# Designing a minibinder for a bacterial GntR C-terminal domain-containing protein

The target is a bacterial GntR C-terminal domain-containing protein, or possibly one domain of it. Its binding site is mostly helical, with hydrophobic side chains bordered by charged ones.

Target sequence: MELAKSKIVEVYPQSGSVVAPIDYALIEEAWFVRSVLETAVVELACDTVTPEGLEELEHNVKLQEFYREDKDLEKLLELDNEFHQTLFRIAGKQQAYELMRSMMVHFDRVRHMSLNAVSNLKLVEDHRGIFEAVKARDGKLAKQKMERHLERYRVDEEAIRRRYPEYFRDET

Starting design, 68 residues with two helices at the site: MSSSSSSSSSSSFDRLIEKVKEYVEEYEVKLDYAERRGDPSGEKDKRMVDRIGRRIIRLFEEVREEEQ

Folding the sequences together gives this model.
């Protein structure tokens, strides 16, 4: 098992996988960190976006809309990561993006789990709506759409334990 | 002397910190309302919000100070 970016190590002598169990509380905390930062950033982006930034965001959304029917989850994940990171760049908050990643020890694993648990069609529609709000420079609407979008990532504990049982090998 | 020569960076973090505080306050108000209506899940969320919101604000304030 290779965990180049993971810091989870645990001793499970009979485990075929060396991946340590994920604490569901970390998933909820990661969701909240994203919610606080990304809603703030998208609101600020409405004030600072340039024509070049809008073109970059729209290009990304068009690619997501194209690939949503291709079932290429890895490509959609790349485009999703790029969409959110681009908003930080547009707002001039790239350093805040790096800080956000550092606060979420299992950022990439949690994002993969959340994206696979949510309908890609709804996520792409959310991104289109957020882009349109930024284009309109409607900070309040962009904040609301981002908040609703990120609420989809707040995965129920029972559901995520059922989908990824190998990550949650605790007693109950 | 300590006025920031990268004032846009300092100004940008101030606005970000303000937005974070606003979000946390708004969210806590919603949780207080839910708690008064008998939703017990609000207490757990309230502690998480308080802890994480303060940590975010503190980390951004430290980053702002280090850029001086």
């Amino acid at each position: 098992m290779e965990l180049a970016k993971s810091k989870i190590v645990e001793v499970y002598p009979q485990s075929g996988s060396v991946v340590a169990p994920i604490d569901y509380a970390l998933i909820e905390e990661a969701w909240f960190v994203r919610s606080v930062l990304e809603t703030a950033v998208v609101e600020l982006a409405c004030d600072t976006v340039t024509p070049e930034g809008l073109e970059e965001l729209e290009h990304n959304v068009k690619l997501q809309e194209f690939y949503r029917e291709d079932k290429d989850l890895e490509k959609l994940l790349e485009l999703d990561n790029e969409f959110h990171q681009t908003l930080f760049r547009i707002a001039g908050k790239q350093q805040a993006y790096e800080l956000m990643r550092s606060m979420m020890v299992h950022f990439d694993r949690v994002r993969h789990m959340s994206l696979n648990a949510v309908s890609n069609l709804k996520l792409v529609e959310d991104h289109r709506g957020i882009f349109e709000a930024v284009k309109a420079r409607d900070g309040k609407l962009a904040k609301q759409k981002m908040e609703r979008h990120l609420e989809r990532y707040r995965v129920d504990e029972e559901a995520i334990r059922r989908r990824y049982p190998e990550y949650f090998r605790d007693e109950t | 002397m300590s006025s920031s020569s990268s004032s846009s960076s300092s100004s940008s973090f101030d606005r970000l910190i303000e937005k974070v505080k606003e979000y946390v306050e708004e969210y806590e108000v919603k949780l207080d309302y839910a708690e008064r209506r008998g939703d017990p899940s609000g207490e757990k969320d309230k502690r998480m919000v308080d802890r994480i919101g303060r940590r975010i604000i503190r980390l951004f304030e430290e980053v702002r100070e280090e850029e001086q």

All structures and binding effects described here are computed, not measured. Each mutant is made from, and compared with, the best design so far, called the current lead. Residues belong to the binder unless marked as the target's.

1. Is Phe13Trp + Tyr27Gln predicted to be the better binder? Yes, and it replaces the starting design as the current lead. In helix 1, Gln27 trades tyrosine's packing on target Trp31 and Phe32 for a hydrogen bond to target Glu147. Phe13 rests against target Gln95, whereas Trp13 only grazes it. The new bond may explain the gain, but neither change is tested alone.

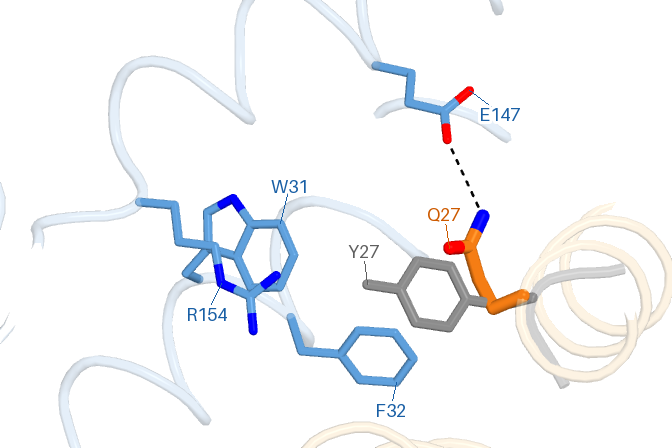
Tyr27Gln, with the old side chain gray, the new one orange, and target Trp31, Phe32 and Glu147 blue. Each close-up shows one of several predicted models, with close polar atoms joined by dashes; the text follows the consensus of the predictions, so the two can differ.

2. Can Asp45Phe + Ile52Phe out-bind the current lead? No, it is predicted to fall far short. In helix 2, Phe45 gives up a salt bridge to target Arg154, and Phe52 meets target Met103 instead of target Glu29, Phe32 and Val33. Lys30 also loses its salt bridge to target Glu147. The rings may be too bulky here.

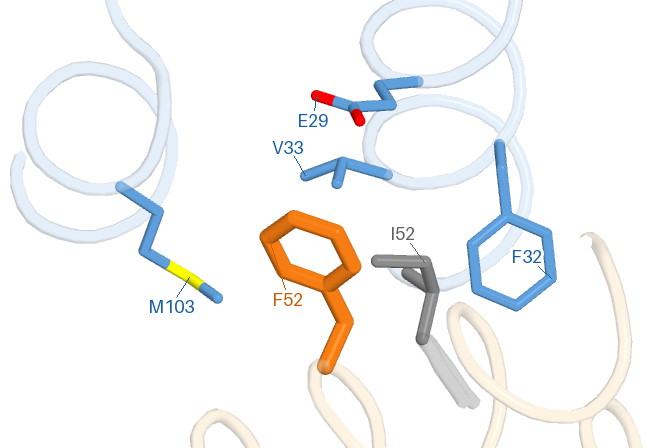
Ile52Phe beside target Glu29, Phe32, Val33 and Met103.

3. Is the binder worse after Arg55Asp + Phe60Asn? Yes, it is predicted to bind far worse. Arg55 has no stable partner in the current lead, but Phe60 lies against target Leu37, Ala96 and Leu99. Polar asparagine probably suits that hydrophobic patch poorly, though the mutant cannot be placed reliably on the target.

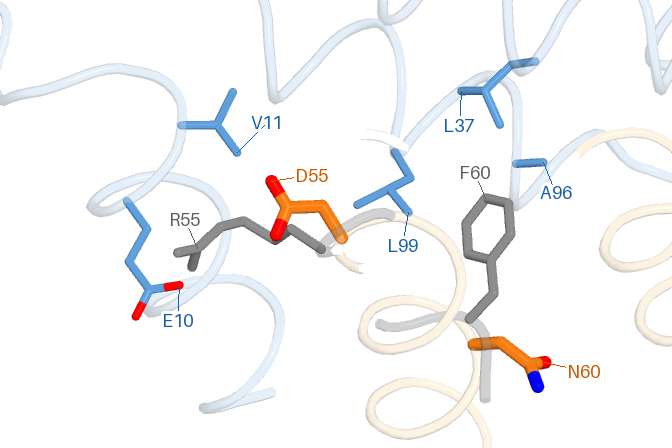
Phe60Asn + Arg55Asp laid onto the earlier design's pose, near target Leu37, Ala96 and Leu99.

4. How does Lys19Arg + Val49Thr compare with the current lead? Its predicted affinity is far lower. Arg19 keeps lysine's salt bridge to target Glu43, and Thr49, like valine, touches target Phe32. A hydroxyl against that ring may be costly, but these similar contacts do not explain so large a drop.

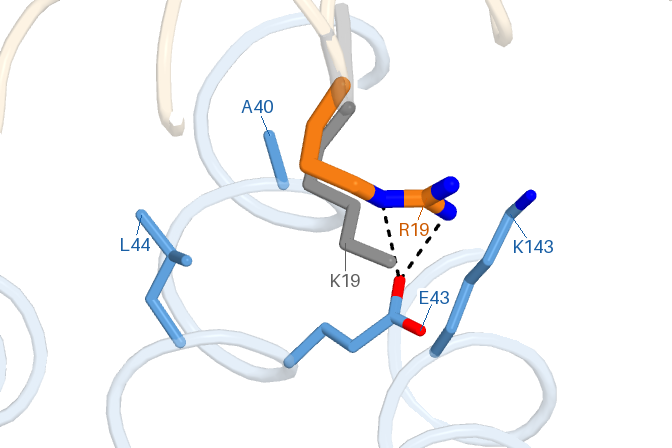
Lys19Arg beside target Ala40, Glu43 and Leu44.

5. Is Leu16Ser + Glu67Asn predicted to be the better binder? No, it is predicted worse. Leu16 packs against target Leu44 and Lys93, while the small, polar serine reaches only the lysine. Asn67 turns a faint contact with target Gln95 into a hydrogen bond, apparently too little compensation.

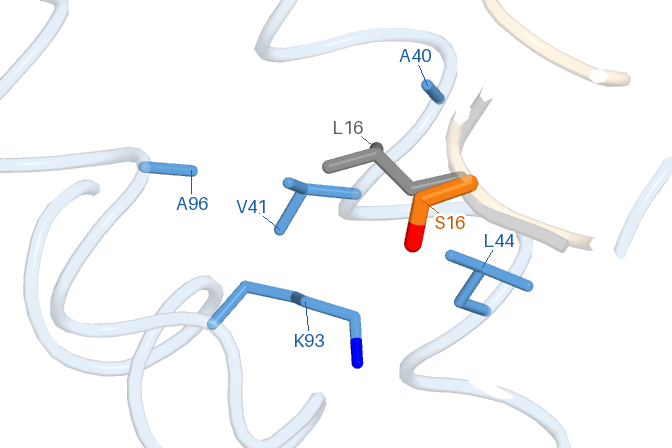
Leu16Ser among target Ala40, Val41, Leu44 and Lys93.

6. Can Arg15Ile + Tyr23Ser out-bind the current lead? No, it falls short in the prediction. Ile15 loses arginine's salt bridge to target Asp47 and most of its contact with target Leu44. Tyr23 spans target Ser35, Val36, Thr39 and Glu147, of which serine keeps only the valine. Either loss could matter.

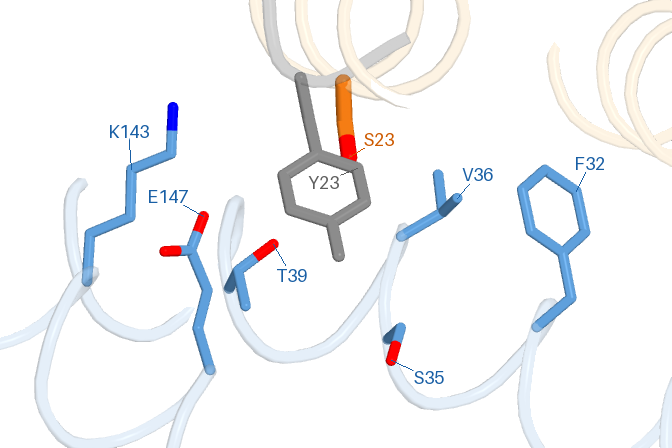
Tyr23Ser beside target Ser35, Val36, Thr39 and Glu147.

7. Is the binder worse after Met48Val + Glu66Asp? Yes, its computed binding is weaker. The long Met48 lies across target Glu28, Glu29 and Phe32, whereas valine reaches only the ring. Neither residue at position 66 holds a target contact, so the shortening at 48 is the likelier cause.

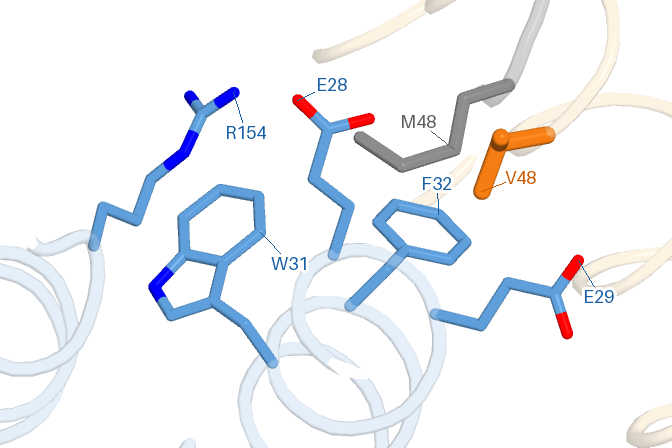
Met48Val beside target Glu28, Glu29 and Phe32.

8. How does Arg15His + Gly53Met compare with the current lead? It is predicted to fall far short. The mutant has no reliable placement, so its contacts are unknown. Histidine probably cannot keep Arg15's salt bridge to target Asp47, and methionine may crowd the spot where Gly53 skims target Phe32.

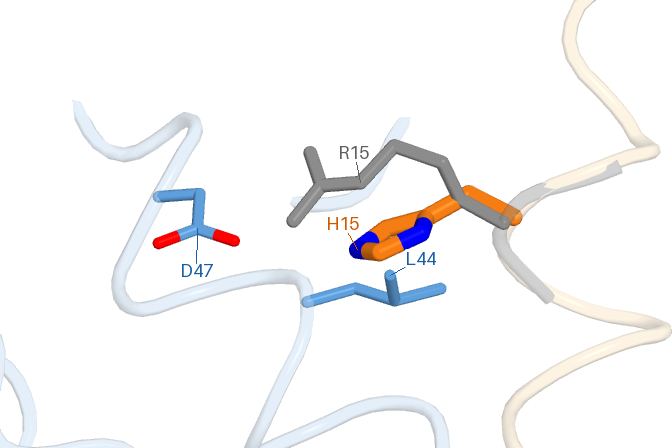
Arg15His with target Leu44 and Asp47.

9. Is Glu26Gly + Met48Phe predicted to be the better binder? No, it is predicted far worse. Gly26 removes a salt bridge to target Lys143 and may loosen helix 1. Phe48 keeps methionine's partners, but Ile52 loses its packing on target Glu29, perhaps disturbed by the rigid ring.

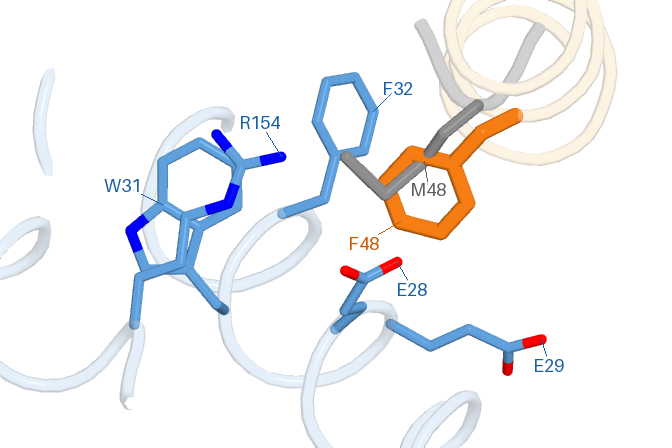
Met48Phe beside target Glu28, Glu29 and Phe32.

10. Can Tyr23Leu + Arg51Lys out-bind the current lead? No, its modelled binding is much weaker. Lys51 preserves the salt bridge to target Glu29. Leu23 gains target Ala40 but loses target Ser35 and Glu147, and Lys30's bridge to that glutamate also goes. Tyrosine's reach and polar tip may suit this edge better.

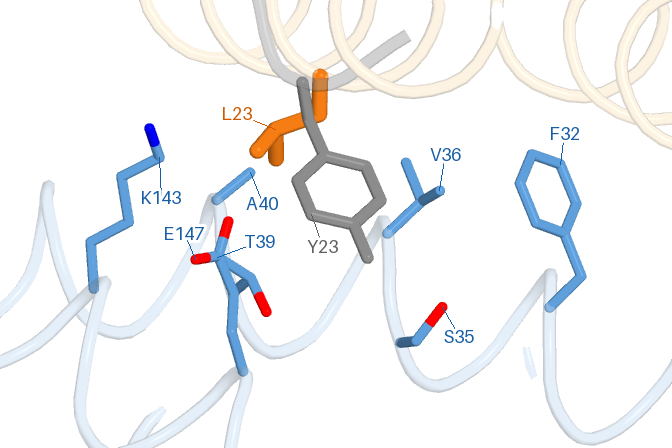
Tyr23Leu among target Ser35, Val36, Thr39, Ala40 and Glu147.

11. Is the binder worse after Gln27Arg + Glu66Arg? Yes, it is expected to bind worse. Arg27 packs against target Trp31 but sits near target Arg154, where like charges probably repel. Target Glu147 loses both Gln27's hydrogen bond and Lys30's salt bridge. Position 66 still has no lasting contact.

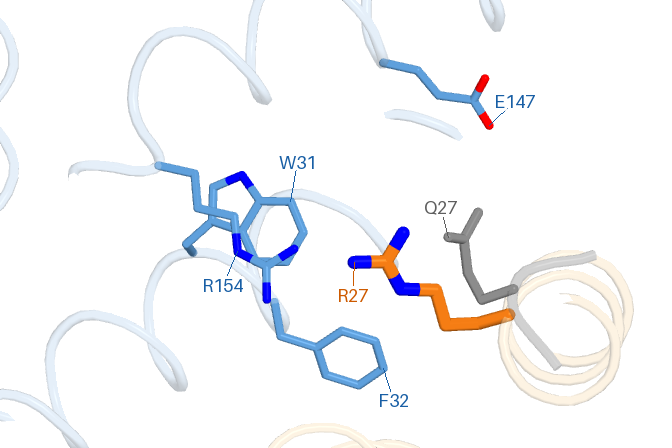
Gln27Arg beside target Trp31, Glu147 and Arg154.

12. How does Lys19Phe + Glu67Tyr compare with the current lead? It is predicted to outperform it, and both changes carry forward. Phe19 gives up the salt bridge to target Glu43 but extends its packing from target Ala40 and Glu43 to Leu44. Tyr67 packs against and hydrogen-bonds to target Gln95, which glutamate only brushes. Leu16 also gains target Val41, and Val24 target Val36. Broader packing seems to outweigh the lost bridge.

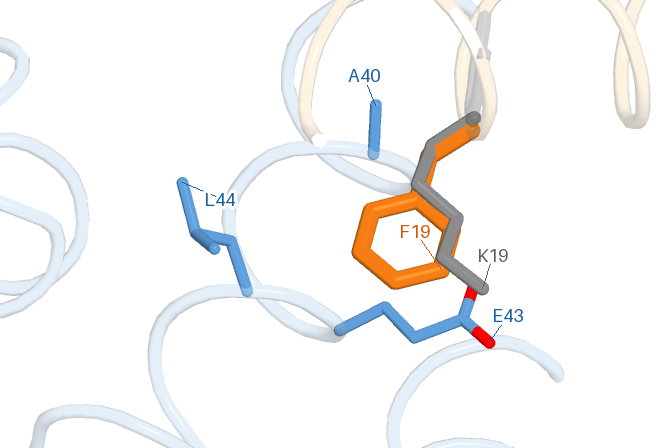
Lys19Phe beside target Ala40, Glu43 and Leu44.

13. Is Gln27Asn + Met48Arg predicted to be the better binder? No, it is predicted far worse. The shorter Asn27 loses the hydrogen bond to target Glu147. Arg48 forms a salt bridge with target Glu28, but leaves target Glu29 and Phe32 and approaches the like charge of target Arg154, probably a poor exchange.

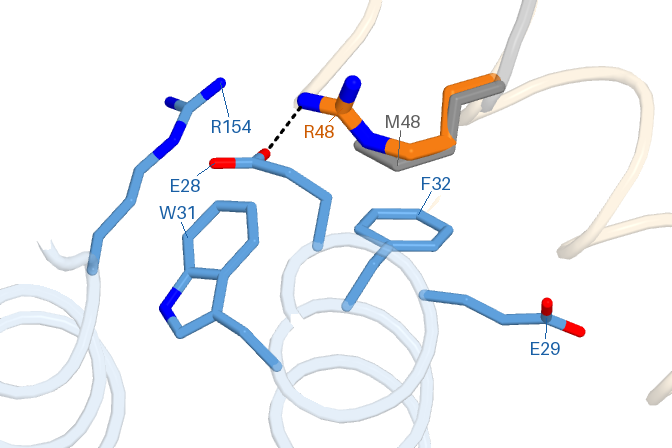
Met48Arg among target Glu28, Glu29, Phe32 and Arg154.

14. Can Val24Ala + Val49Leu out-bind the current lead? No, the prediction puts it far behind. Ala24 loses valine's contact with target Val36, while position 49 still meets target Phe32. A gap at 24 or crowding at 49 could be responsible, though the contacts alone hardly account for the size of the drop.

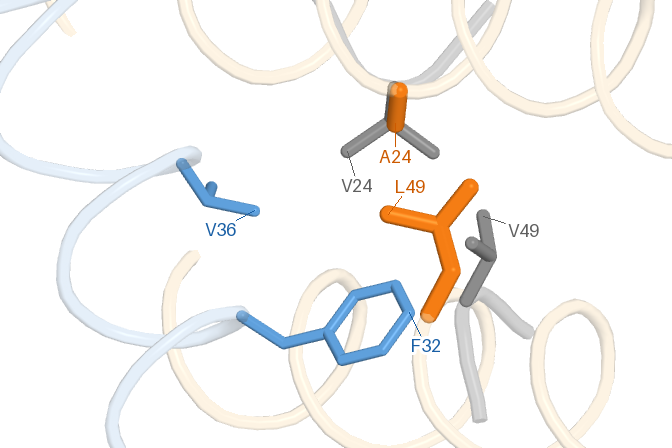
Val49Leu + Val24Ala with target Phe32 and Val36.

15. Is the binder worse after Tyr23Arg + Tyr67Ile? Yes, it is predicted to bind worse. Arg23 gains a salt bridge to target Glu43 but lies against the positive target Lys143, and target Glu147 loses its links to positions 23, 27 and 30. Ile67, lacking tyrosine's ring and hydroxyl, scarcely reaches target Gln95. Both changes may contribute.

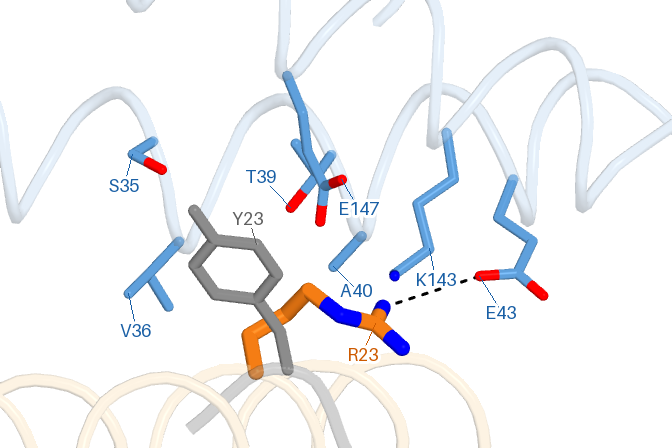
Tyr23Arg among target Val36, Glu43, Lys143 and Glu147.

16. How does Arg15Phe + Val20Ile compare with the current lead? Its computed affinity falls far short. Phe15 loses arginine's hold on target Leu44 and Asp47. Ile20 adds target Leu37 to valine's contact with target Val36, but the extra bulk may crowd the interface or simply fail to compensate.

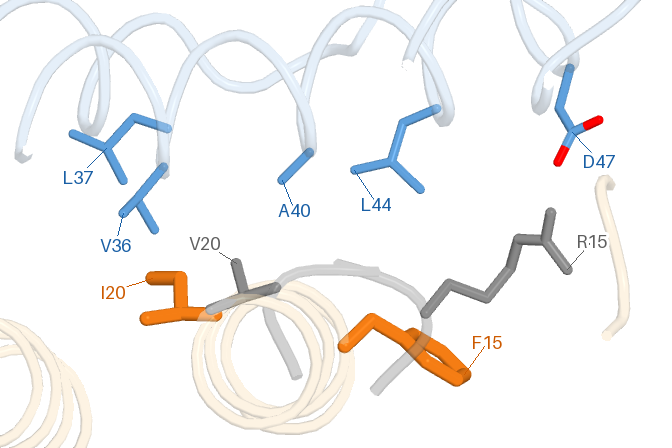
Val20Ile + Arg15Phe with target Val36, Leu37, Leu44 and Asp47.

17. Is Val20Ala + Phe60Leu predicted to be the better binder? Yes, and it becomes the current lead. Ala20 eases off target Val36, while Leu60 keeps target Leu37 and Leu99 but releases target Ala96. Trp13 now packs against target Gln95. Smaller hydrophobic side chains may let the helices settle better, though the credit cannot be divided.

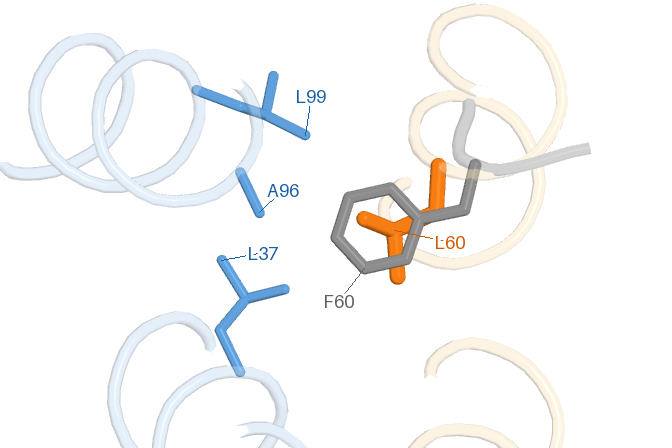
Phe60Leu beside target Leu37, Ala96 and Leu99.

18. Can Lys44Arg + Glu66Gln out-bind the current lead? No, it is a predicted tie, and the changes are not kept. Position 44 has no steady partner either way, and position 66 swaps a glancing contact with target Met1 for one with target Gln95. Tyr67 gains a hydrogen bond to that glutamine without evident benefit.

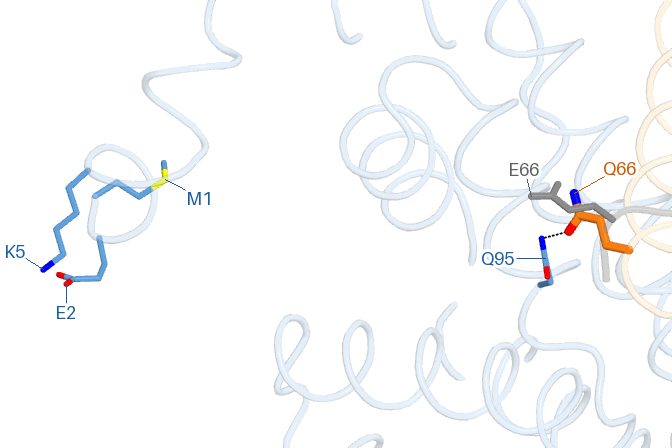
Glu66Gln near target Met1 and Gln95.

19. Is the binder worse after Val49Ala + Ile52Val? No, it is predicted to bind about the same, and the current lead stays. Both smaller residues still pack against target Phe32, and Val52 retains target Glu29, suggesting that this patch tolerates modest nonpolar trimming.

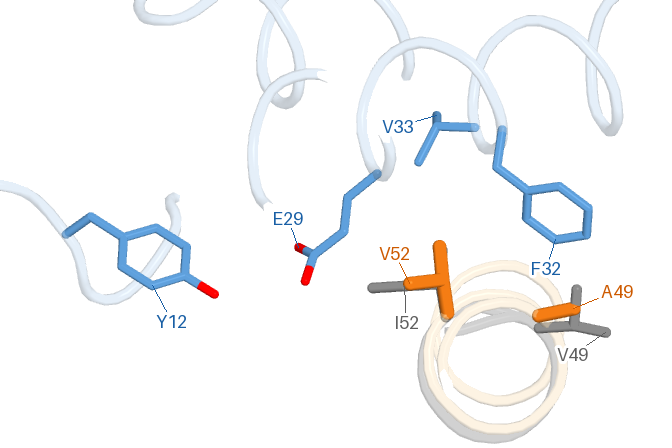
Ile52Val + Val49Ala beside target Glu29, Phe32 and Val33.

The best design overall is mutant 17, predicted to bind far better than the start, with a confidently modelled interface. It carries Phe13Trp + Lys19Phe + Val20Ala + Tyr27Gln + Phe60Leu + Glu67Tyr.

Final sequence: MSSSSSSSSSSSWDRLIEFAKEYVEEQEVKLDYAERRGDPSGEKDKRMVDRIGRRIIRLLEEVREEYQ

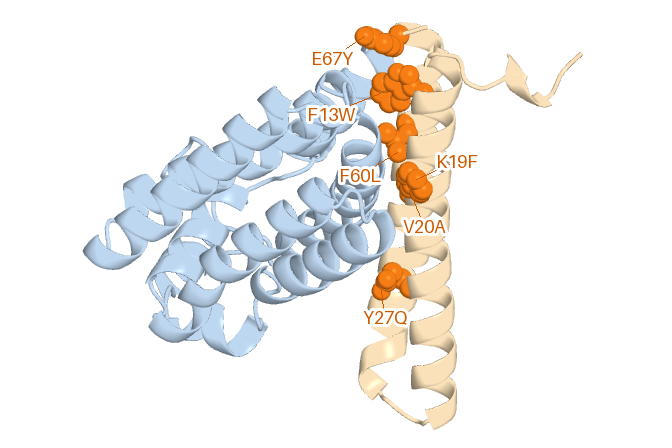
The final complex, with the target pale blue, the binder pale orange and side chains that differ from the start as orange spheres.

Because changes come in pairs, preferences at single positions are inferences. The predictions favor a hydrophobic face across both helices. In helix 1, Leu16 and Phe19 cover target Ala40 and Leu44, while Tyr23 and Val24 cover target Val36. In helix 2, flexible Met48 and modest nonpolar residues at 49 and 52 meet target Phe32, and Ile56, Leu59 and Leu60 cover the patch formed by target Leu37, Leu99 and Met103. Alanine at 20 paired with leucine at 60 is favored, as are aromatic residues at 13 and 67 beside target Gln95.

Around that face, the predictions favor matched polar partners: Arg15 with target Asp47, Glu26 with target Lys143, Gln27 and Lys30 with target Glu147, and Asp45 with target Arg154. They argue against extra bulk at 20, 49, 52 and 53, small polar residues at 16 and 60, positive charge at 27 or 48 near target Arg154, and the replacements tried for Arg15, Tyr23 and Met48.